Designing a nanobody against a Rhizophagus lipid transfer protein

The surface this nanobody covers is a patch of strands and neighbouring loops, mixing aromatic and polar side chains, on the phosphatidylglycerol/phosphatidylinositol transfer protein of Rhizophagus. All structures and binding changes here are computed predictions, not measurements.

Target: MTDASQLSQCSGNYPDPVIVTIIPDPPVFGQNIQFIVSLVPYITVEVGAFVDIQVNKPDMIIPFSVQQDICNDNYVNCPIPASNQQYHYTSPTYFLNGTESFTTYVKARLVNPDNTILSCVEGIFTILGGN

Starting nanobody: QVQLVESGGGLVQAGGSLRLSCAASRRTDGLHSMAWFRQAPGKEREFVAKILLELNAATYGDSVKGRFTISRDKGKNTVYLQMDSLKPEDTAVYYCAAVSSNRDRNEAEGFDYWGQGTQVTVSS

Here is the predicted structure of the unmutated complex.
């Protein structure tokens, strides 16, 4: 029970450090989840920025991917000007459908519209089985 | 290329429940997301719910959270909208939408395929 998701900075050189917190941690099927994101935007996060999320499920040869526009009046007001101050935002709520616990490897990248990768986190994302 | 067919609309009293269905007219394995939108007369089309098909992850519009549930059939490109605790302001034409792009959006412009709509009327 006690091993939560372990997301850490990707190897490589990324200008905008980021910390991602999952609520609840670990997430549970049949419950809503949200992500709380803290980044230092040393490089401006421009209008049109998105998060590119890759999920490598155990029975998949090719990772599932999704790109989420983060610039949203309710969550993130872009542009986020360059700064040495932490910027916090909370993701939309997601409801996870499923019954059995599983563990996946996730890679998430914040990407500007010019395809500059600003931030990258990766690691193990475990979802606990529900009732 | 993909045709979406809604069903399950009708007349229901306030406080009641209704279940909508949306099916692709033929199987497509390339869809990334499916969603429900609704439009009342004289209003703009409103996001209701979306499901990322591969992840089975759902998001909801603020006006329906806790009352509506989007779900999918395992192994089929069919989604459902269970609508509970219905209110007169839920009266609208409900549209099914789908997109094959992995670019995740809640605006109508983010969806390429649309159904014809099904009327839901909630009486007081």
């Amino acid at each position: 029970m006690t091993d939560a998701s372990q997301l850490s900075q990707c190897s490589g050189n990324y200008p905008d450090p980021v910390i991602v917190t999952i609520i609840p941690d670990p997430p549970v099927f049949g419950q809503n989840i949200q992500f709380i994101v803290s980044l230092v935007p040393y490089i401006t996060v421009e209008v049109g920025a998105f998060v590119d999320i890759q999920v490598n499920k155990p029975d998949m040869i090719i990772p599932f991917s999704v790109q989420q526009d983060i610039c949203n009046d309710n969550y993130v007001n872009c542009p986020i000007p360059a700064s040495n101050q932490q910027y916090h935002y909370t993701s939309p709520t997601y409801f996870l459908n499923g019954t059995e616990s599983f563990t996946t490897y996730v890679k998430a990248r914040l990407v500007n519209p010019d395809n500059t990768i600003l931030s990258c986190v990766e690691g193990i994302f475990t979802i606990l089985g529900g009732n | 290329q993909v045709q979406l067919v809604e069903s399950g609309g009708g007349l229901v009293q306030a406080g009641g429940s209704l279940r909508l269905s949306c099916a692709a007219s033929r199987r497509t394995d390339g869809l990334h997301s499916m969603a429900w939108f609704r439009q009342a007369p004289g209003k703009e089309r409103e996001f209701v719910a979306k499901i990322l098909l591969e992840l089975n992850a759902a998001t909801y519009g603020d006006s329906v959270k806790g009352r509506f549930t989007i779900s999918r059939d395992k192994g089929k490109n069919t989604v459902y909208l269970q609508m509970d605790s219905l209110k007169p302001e839920d009266t609208a034409v409900y549209y099914c939408a789908a997109v094959s792009s992995n670019r995740d959006r809640n605006e109508a412009e983010g969806f390429d395929y649309w159904g014809q709509g099904t009327q839901v009327t909630v009486s007081s």

Numbering runs sequentially along each chain, without an antibody scheme. Replacements are always in the binder, and target residues are identified as such. Each candidate is built from and compared with the baseline, the best design up to that point.

1. Binder E54, in CDR2, rests against target M60 and F64. Is the E54F candidate worse at binding than the baseline? Prediction: Yes, worse, so E54 stays. The candidate cannot be placed reliably on the target, which leaves no contacts to explain the loss.

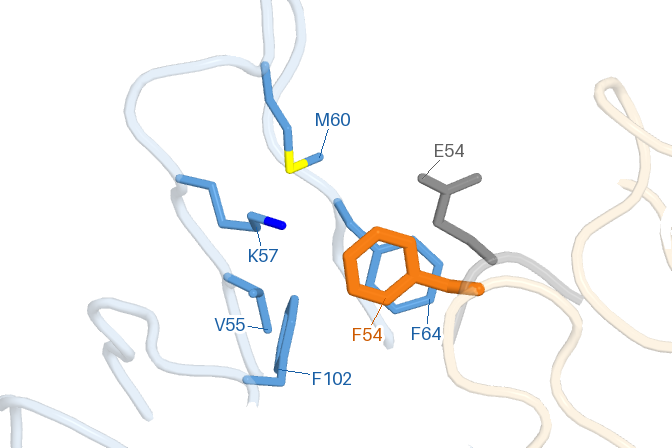
E54F near target K57, M60 and F64, with the old side chain gray, the new one orange and target residues blue. Throughout, dashed lines are the polar contacts of just the one model drawn; the text counts only contacts that most of the models share.

2. In CDR2, N56 hydrogen-bonds to target N97 through both backbone and side chain, and T59 touches target Y94. Would you keep or drop N56Y with T59L? Prediction: Keep it; binding improves greatly, making this the baseline. Y56 retains the backbone pairing and lies against target N97 and G98, while L59 meets target Y94. Binder K74 gains a salt bridge to target E100. Burying more surface may help, but neither replacement can be credited alone.

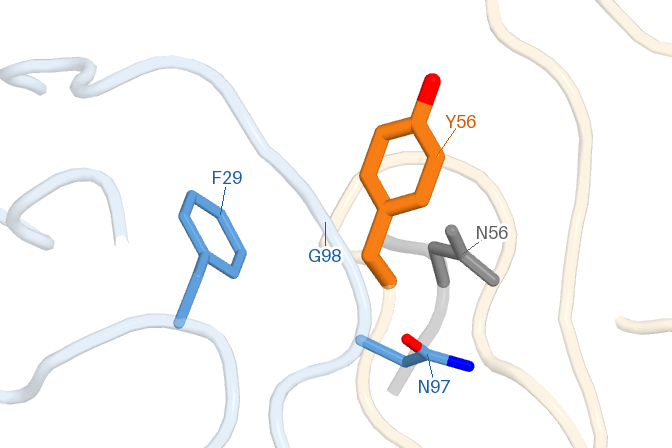
N56Y beside target F29, N97 and G98.

3. H32, in CDR1, touches target F64 and V66 and hydrogen-bonds to the backbone of target S65. Is H32N likely to hurt the interaction? Prediction: No, it should help, and N32 joins the baseline. Asparagine keeps the hydrogen bond and the target F64 contact but gives up target V66. A smaller donor may fit more easily, though the contacts show no obvious gain.

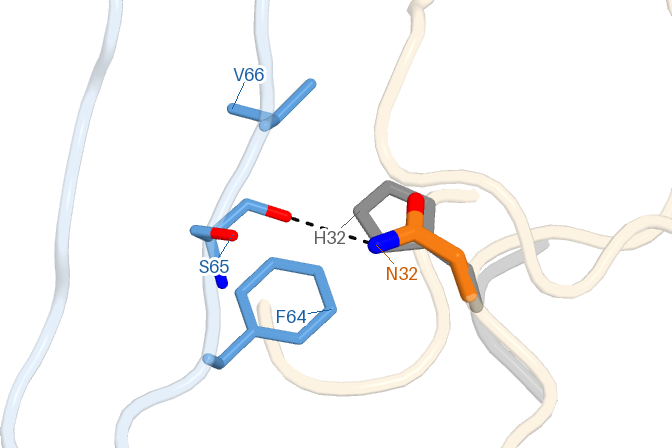
H32N beside target F64, S65 and V66.

4. N32 bonds to the target S65 backbone, L52 in CDR2 grazes target F64, V66 and Y94, and R103 in CDR3 forms a salt bridge with target D69. Does combining N32D, L52M and R103K weaken binding? Prediction: Yes, greatly; the baseline stands. M52 settles against target V66 and Y94, but D32 loses its hydrogen bond, K103 loses the salt bridge, and binder N102 no longer pairs with the target Q67 backbone. Aspartate's side chain cannot donate a hydrogen bond as asparagine's does, which may be part of the cost.

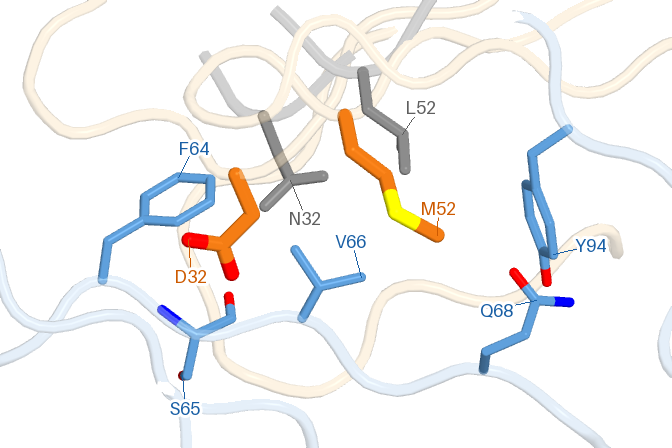
N32D and L52M near target F64, S65, V66 and Y94.

5. N102, in CDR3, hydrogen-bonds to target S65 and pairs backbones with target Q67. Would you keep or drop N102L? Prediction: Drop it; binding suffers. Leucine touches both residues and preserves the pairing, but cannot bond to the serine. That polar link probably matters.

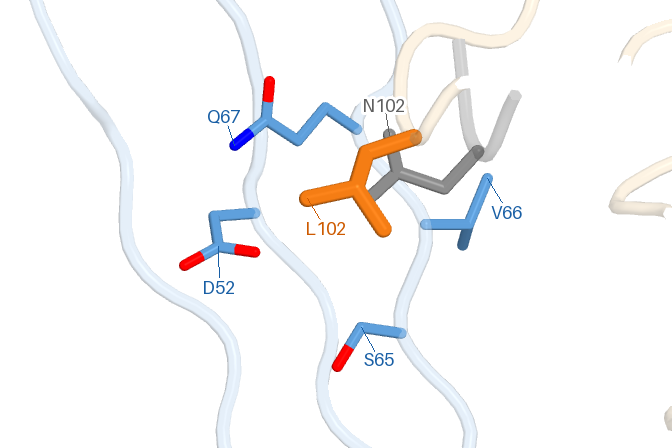
N102L beside target S65 and Q67.

6. L55, in CDR2, sits against target V55 and F64. Could L55Y harm the interaction? Prediction: Yes, it likely hurts badly, so L55 stays. Tyrosine touches the same residues, so the contacts alone do not explain this. Its rigid, hydroxyl-tipped ring may fit this nonpolar spot poorly.

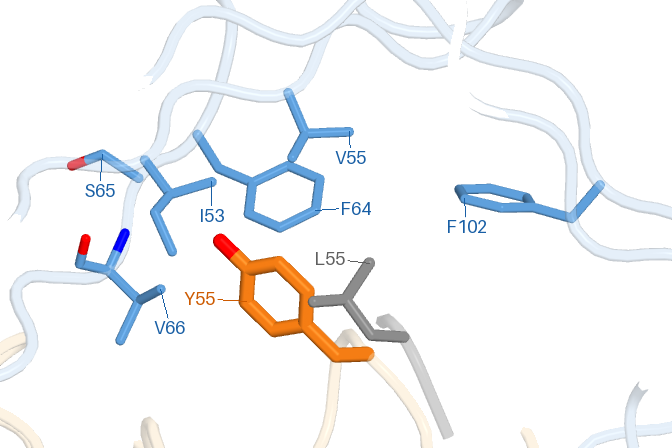
L55Y near target V55, F64 and F102.

7. T28 in CDR1 and V99 and S100 in CDR3 have no lasting contact with the target. Is a candidate with T28I, V99T and S100T worse at binding? Prediction: No, it is better, and all three enter the baseline. The new residues make no consistent contact either. An effect on loop shape is possible, but the contacts offer no explanation.

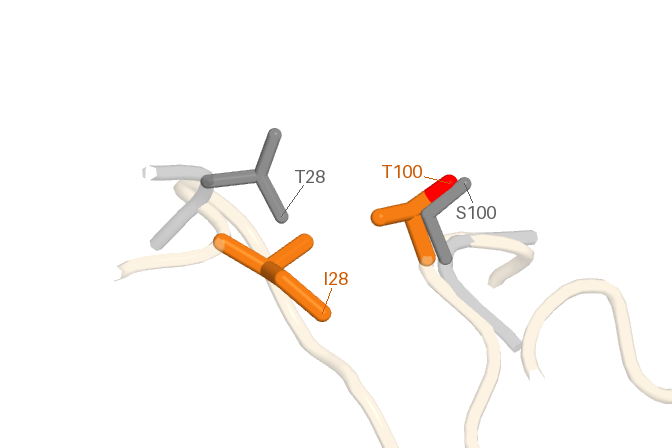
T28I and S100T, with no target residue near enough to draw.

8. L59 touches target Y94, N102 bonds to target S65 and Q67, and R103 now only brushes target Q67. Would you keep or drop L59V, N102Y and R103N together? Prediction: Drop them; binding suffers greatly. V59 and N103 retain the old partners, but Y102 loses the hydrogen bond to target S65, and binder D104 loses its bond to target Q68. A disturbed CDR3 network is a plausible cause, though the replacements are not separated.

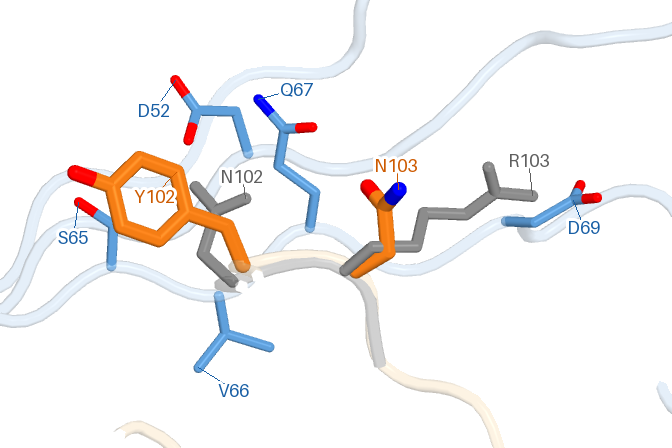
N102Y and R103N near target S65, Q67 and D69.

9. N32 bonds to the target S65 backbone, and A58 in CDR2 pairs backbones with target F95. Is N32Y with A58I likely to hurt? Prediction: Yes, it likely does, and the baseline holds. Y32 reaches target V66 but loses the hydrogen bond, while I58 adds contact with target F95 and N97. Binder E54 loses a salt bridge to target K57, and binder L55 shifts from target V55 toward V66. The extra bulk may displace CDR2.

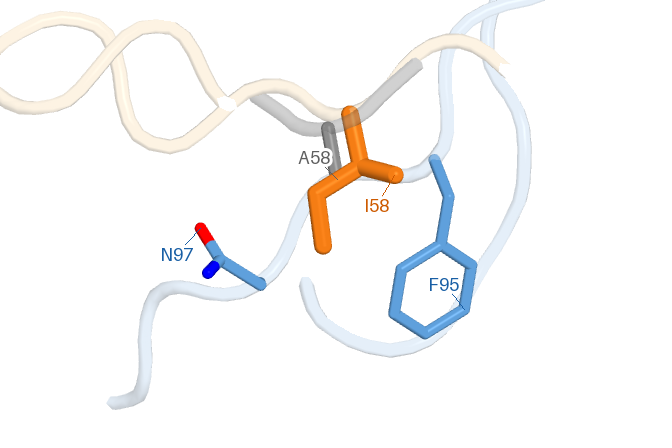
A58I beside target F95 and N97.

10. E54 forms a salt bridge with target K57, L55 nestles among target V55, F64 and F102, and Y56 covers target N97 and G98. Is the E54S, L55V and Y56K candidate worse at binding? Prediction: Yes, far worse, and it is set aside. S54 loses the salt bridge, the shorter binder V55 hardly reaches the target, and K56 keeps only the backbone pairing. CDR2 probably gives up too much of its grip at once.

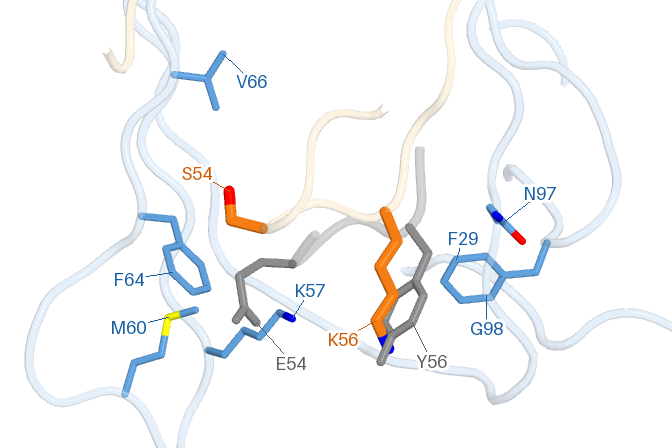
Y56K and E54S near target K57, F64, N97 and G98.

11. E54 engages target K57, M60 and F64, while N102 bonds to target S65 and Q67. Would you keep or drop E54L with N102T? Prediction: Drop it; binding declines. L54 leaves target K57 for target V55, F64 and F102, while binder L55 loses its hold on the first two. T102 hydrogen-bonds to target Q67 instead of S65. The leucines may compete for one patch, though either replacement could be responsible.

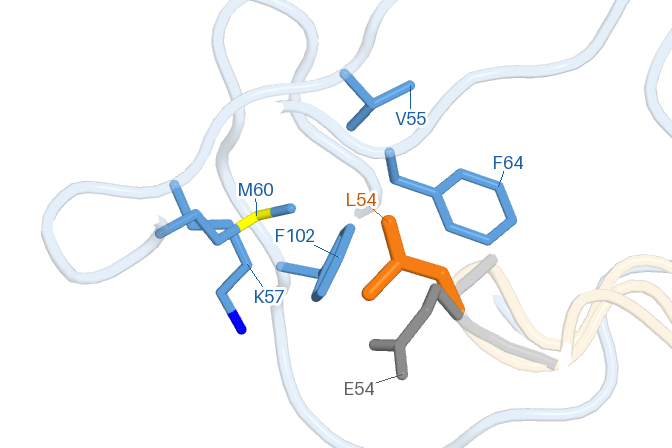
E54L near target V55, K57, F64 and F102.

12. A58 pairs backbones with target F95. D104, in CDR3, does so with target Q67, touches target V66, and hydrogen-bonds to target Q68 and Y94. Might A58V with D104S hurt the interaction? Prediction: Yes, probably, so neither is kept. V58 adds contact with target F95, but S104 no longer reaches target V66 or Y94. Serine may be too short, although valine could also contribute.

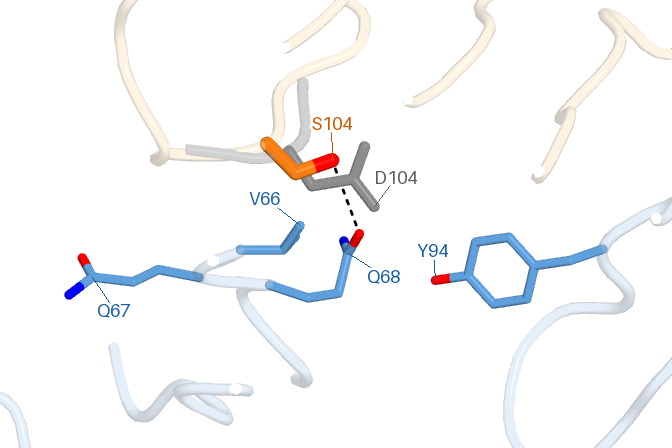
D104S near target V66, Q67, Q68 and Y94.

13. L52 lightly touches target F64, V66 and Y94, while Y56 and D104 pair backbones with target N97 and Q67, respectively. Is the L52P, Y56K and D104P candidate worse at binding? Prediction: Yes, far worse; the baseline remains. No dependable binding arrangement emerges. Proline lacks a backbone NH and restricts the chain, so it may disrupt the loops or their pairing.

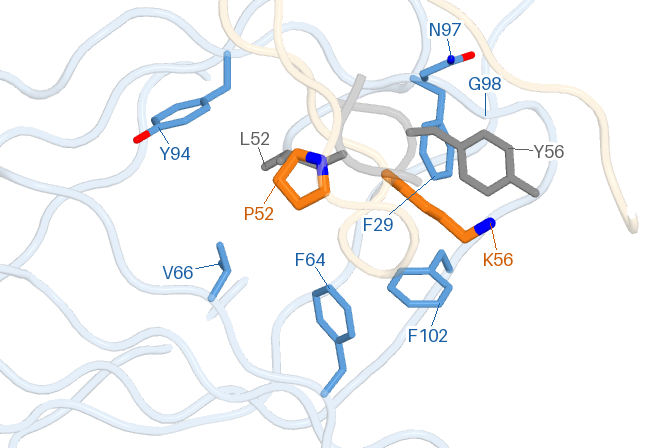
Y56K and L52P near target F64, Y94, N97 and G98.

14. L55 contacts target V55, F64 and F102, Y56 covers target N97 and G98, and A57 in CDR2 touches target Y94. Would you keep or drop L55R, Y56N and A57Q together? Prediction: Drop them; binding suffers greatly. The candidate's position on the target is uncertain. Putting a charge into the nonpolar patch is one possible cause.

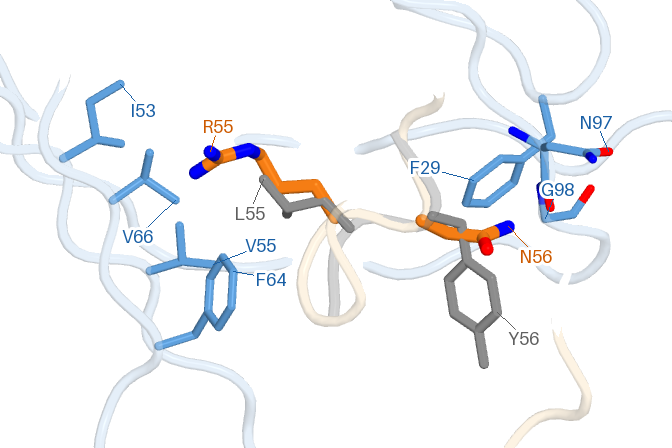
L55R and Y56N, laid onto the earlier design's pose, near target V55, F64 and N97.

15. L52 skims target F64, V66 and Y94, and Y56 lies along target N97 and G98. Is L52T with Y56M likely to hurt? Prediction: Yes, severely, so both are discarded. T52 touches target F64, and M56 keeps tyrosine's partners. The contacts do not account for so large a loss.

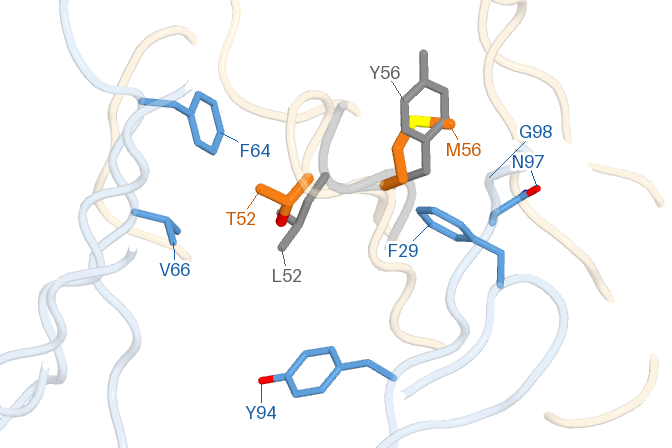
Y56M and L52T near target F64, N97 and G98.

The best design overall is candidate 7, carrying T28I, H32N, N56Y, T59L, V99T and S100T. It is predicted to bind far better than the start, with a confidently modelled interface.

Final nanobody: QVQLVESGGGLVQAGGSLRLSCAASRRIDGLNSMAWFRQAPGKEREFVAKILLELYAALYGDSVKGRFTISRDKGKNTVYLQMDSLKPEDTAVYYCAATTSNRDRNEAEGFDYWGQGTQVTVSS

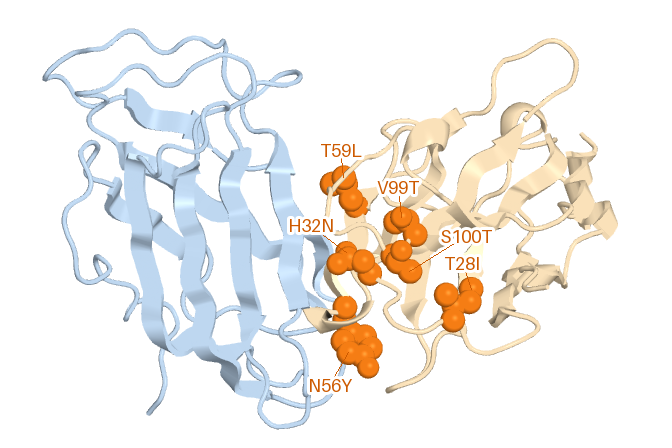
The whole final complex, with the target pale blue, the binder pale orange and side chains that differ from the start as orange spheres.

The predictions favor a binder that pairs backbones with target N97, F95 and Q67 through positions 56, 58 and 102/104. In CDR2, they favor glutamate at 54 beside target K57, leucine at 55 against target V55, F64 and F102, and tyrosine at 56 with leucine at 59. Around target S65 to Q68, they favor compact polar side chains: asparagine at 32 and 102, and aspartate at 104. Framework K74 complements target E100.

The predictions disfavor phenylalanine at 54, tyrosine at 55 and leucine at 102, each tested alone. Replacing L52, enlarging A58, introducing prolines and putting a positive charge at 55 or 56 also fare poorly, though only in combinations, so those cautions are less certain.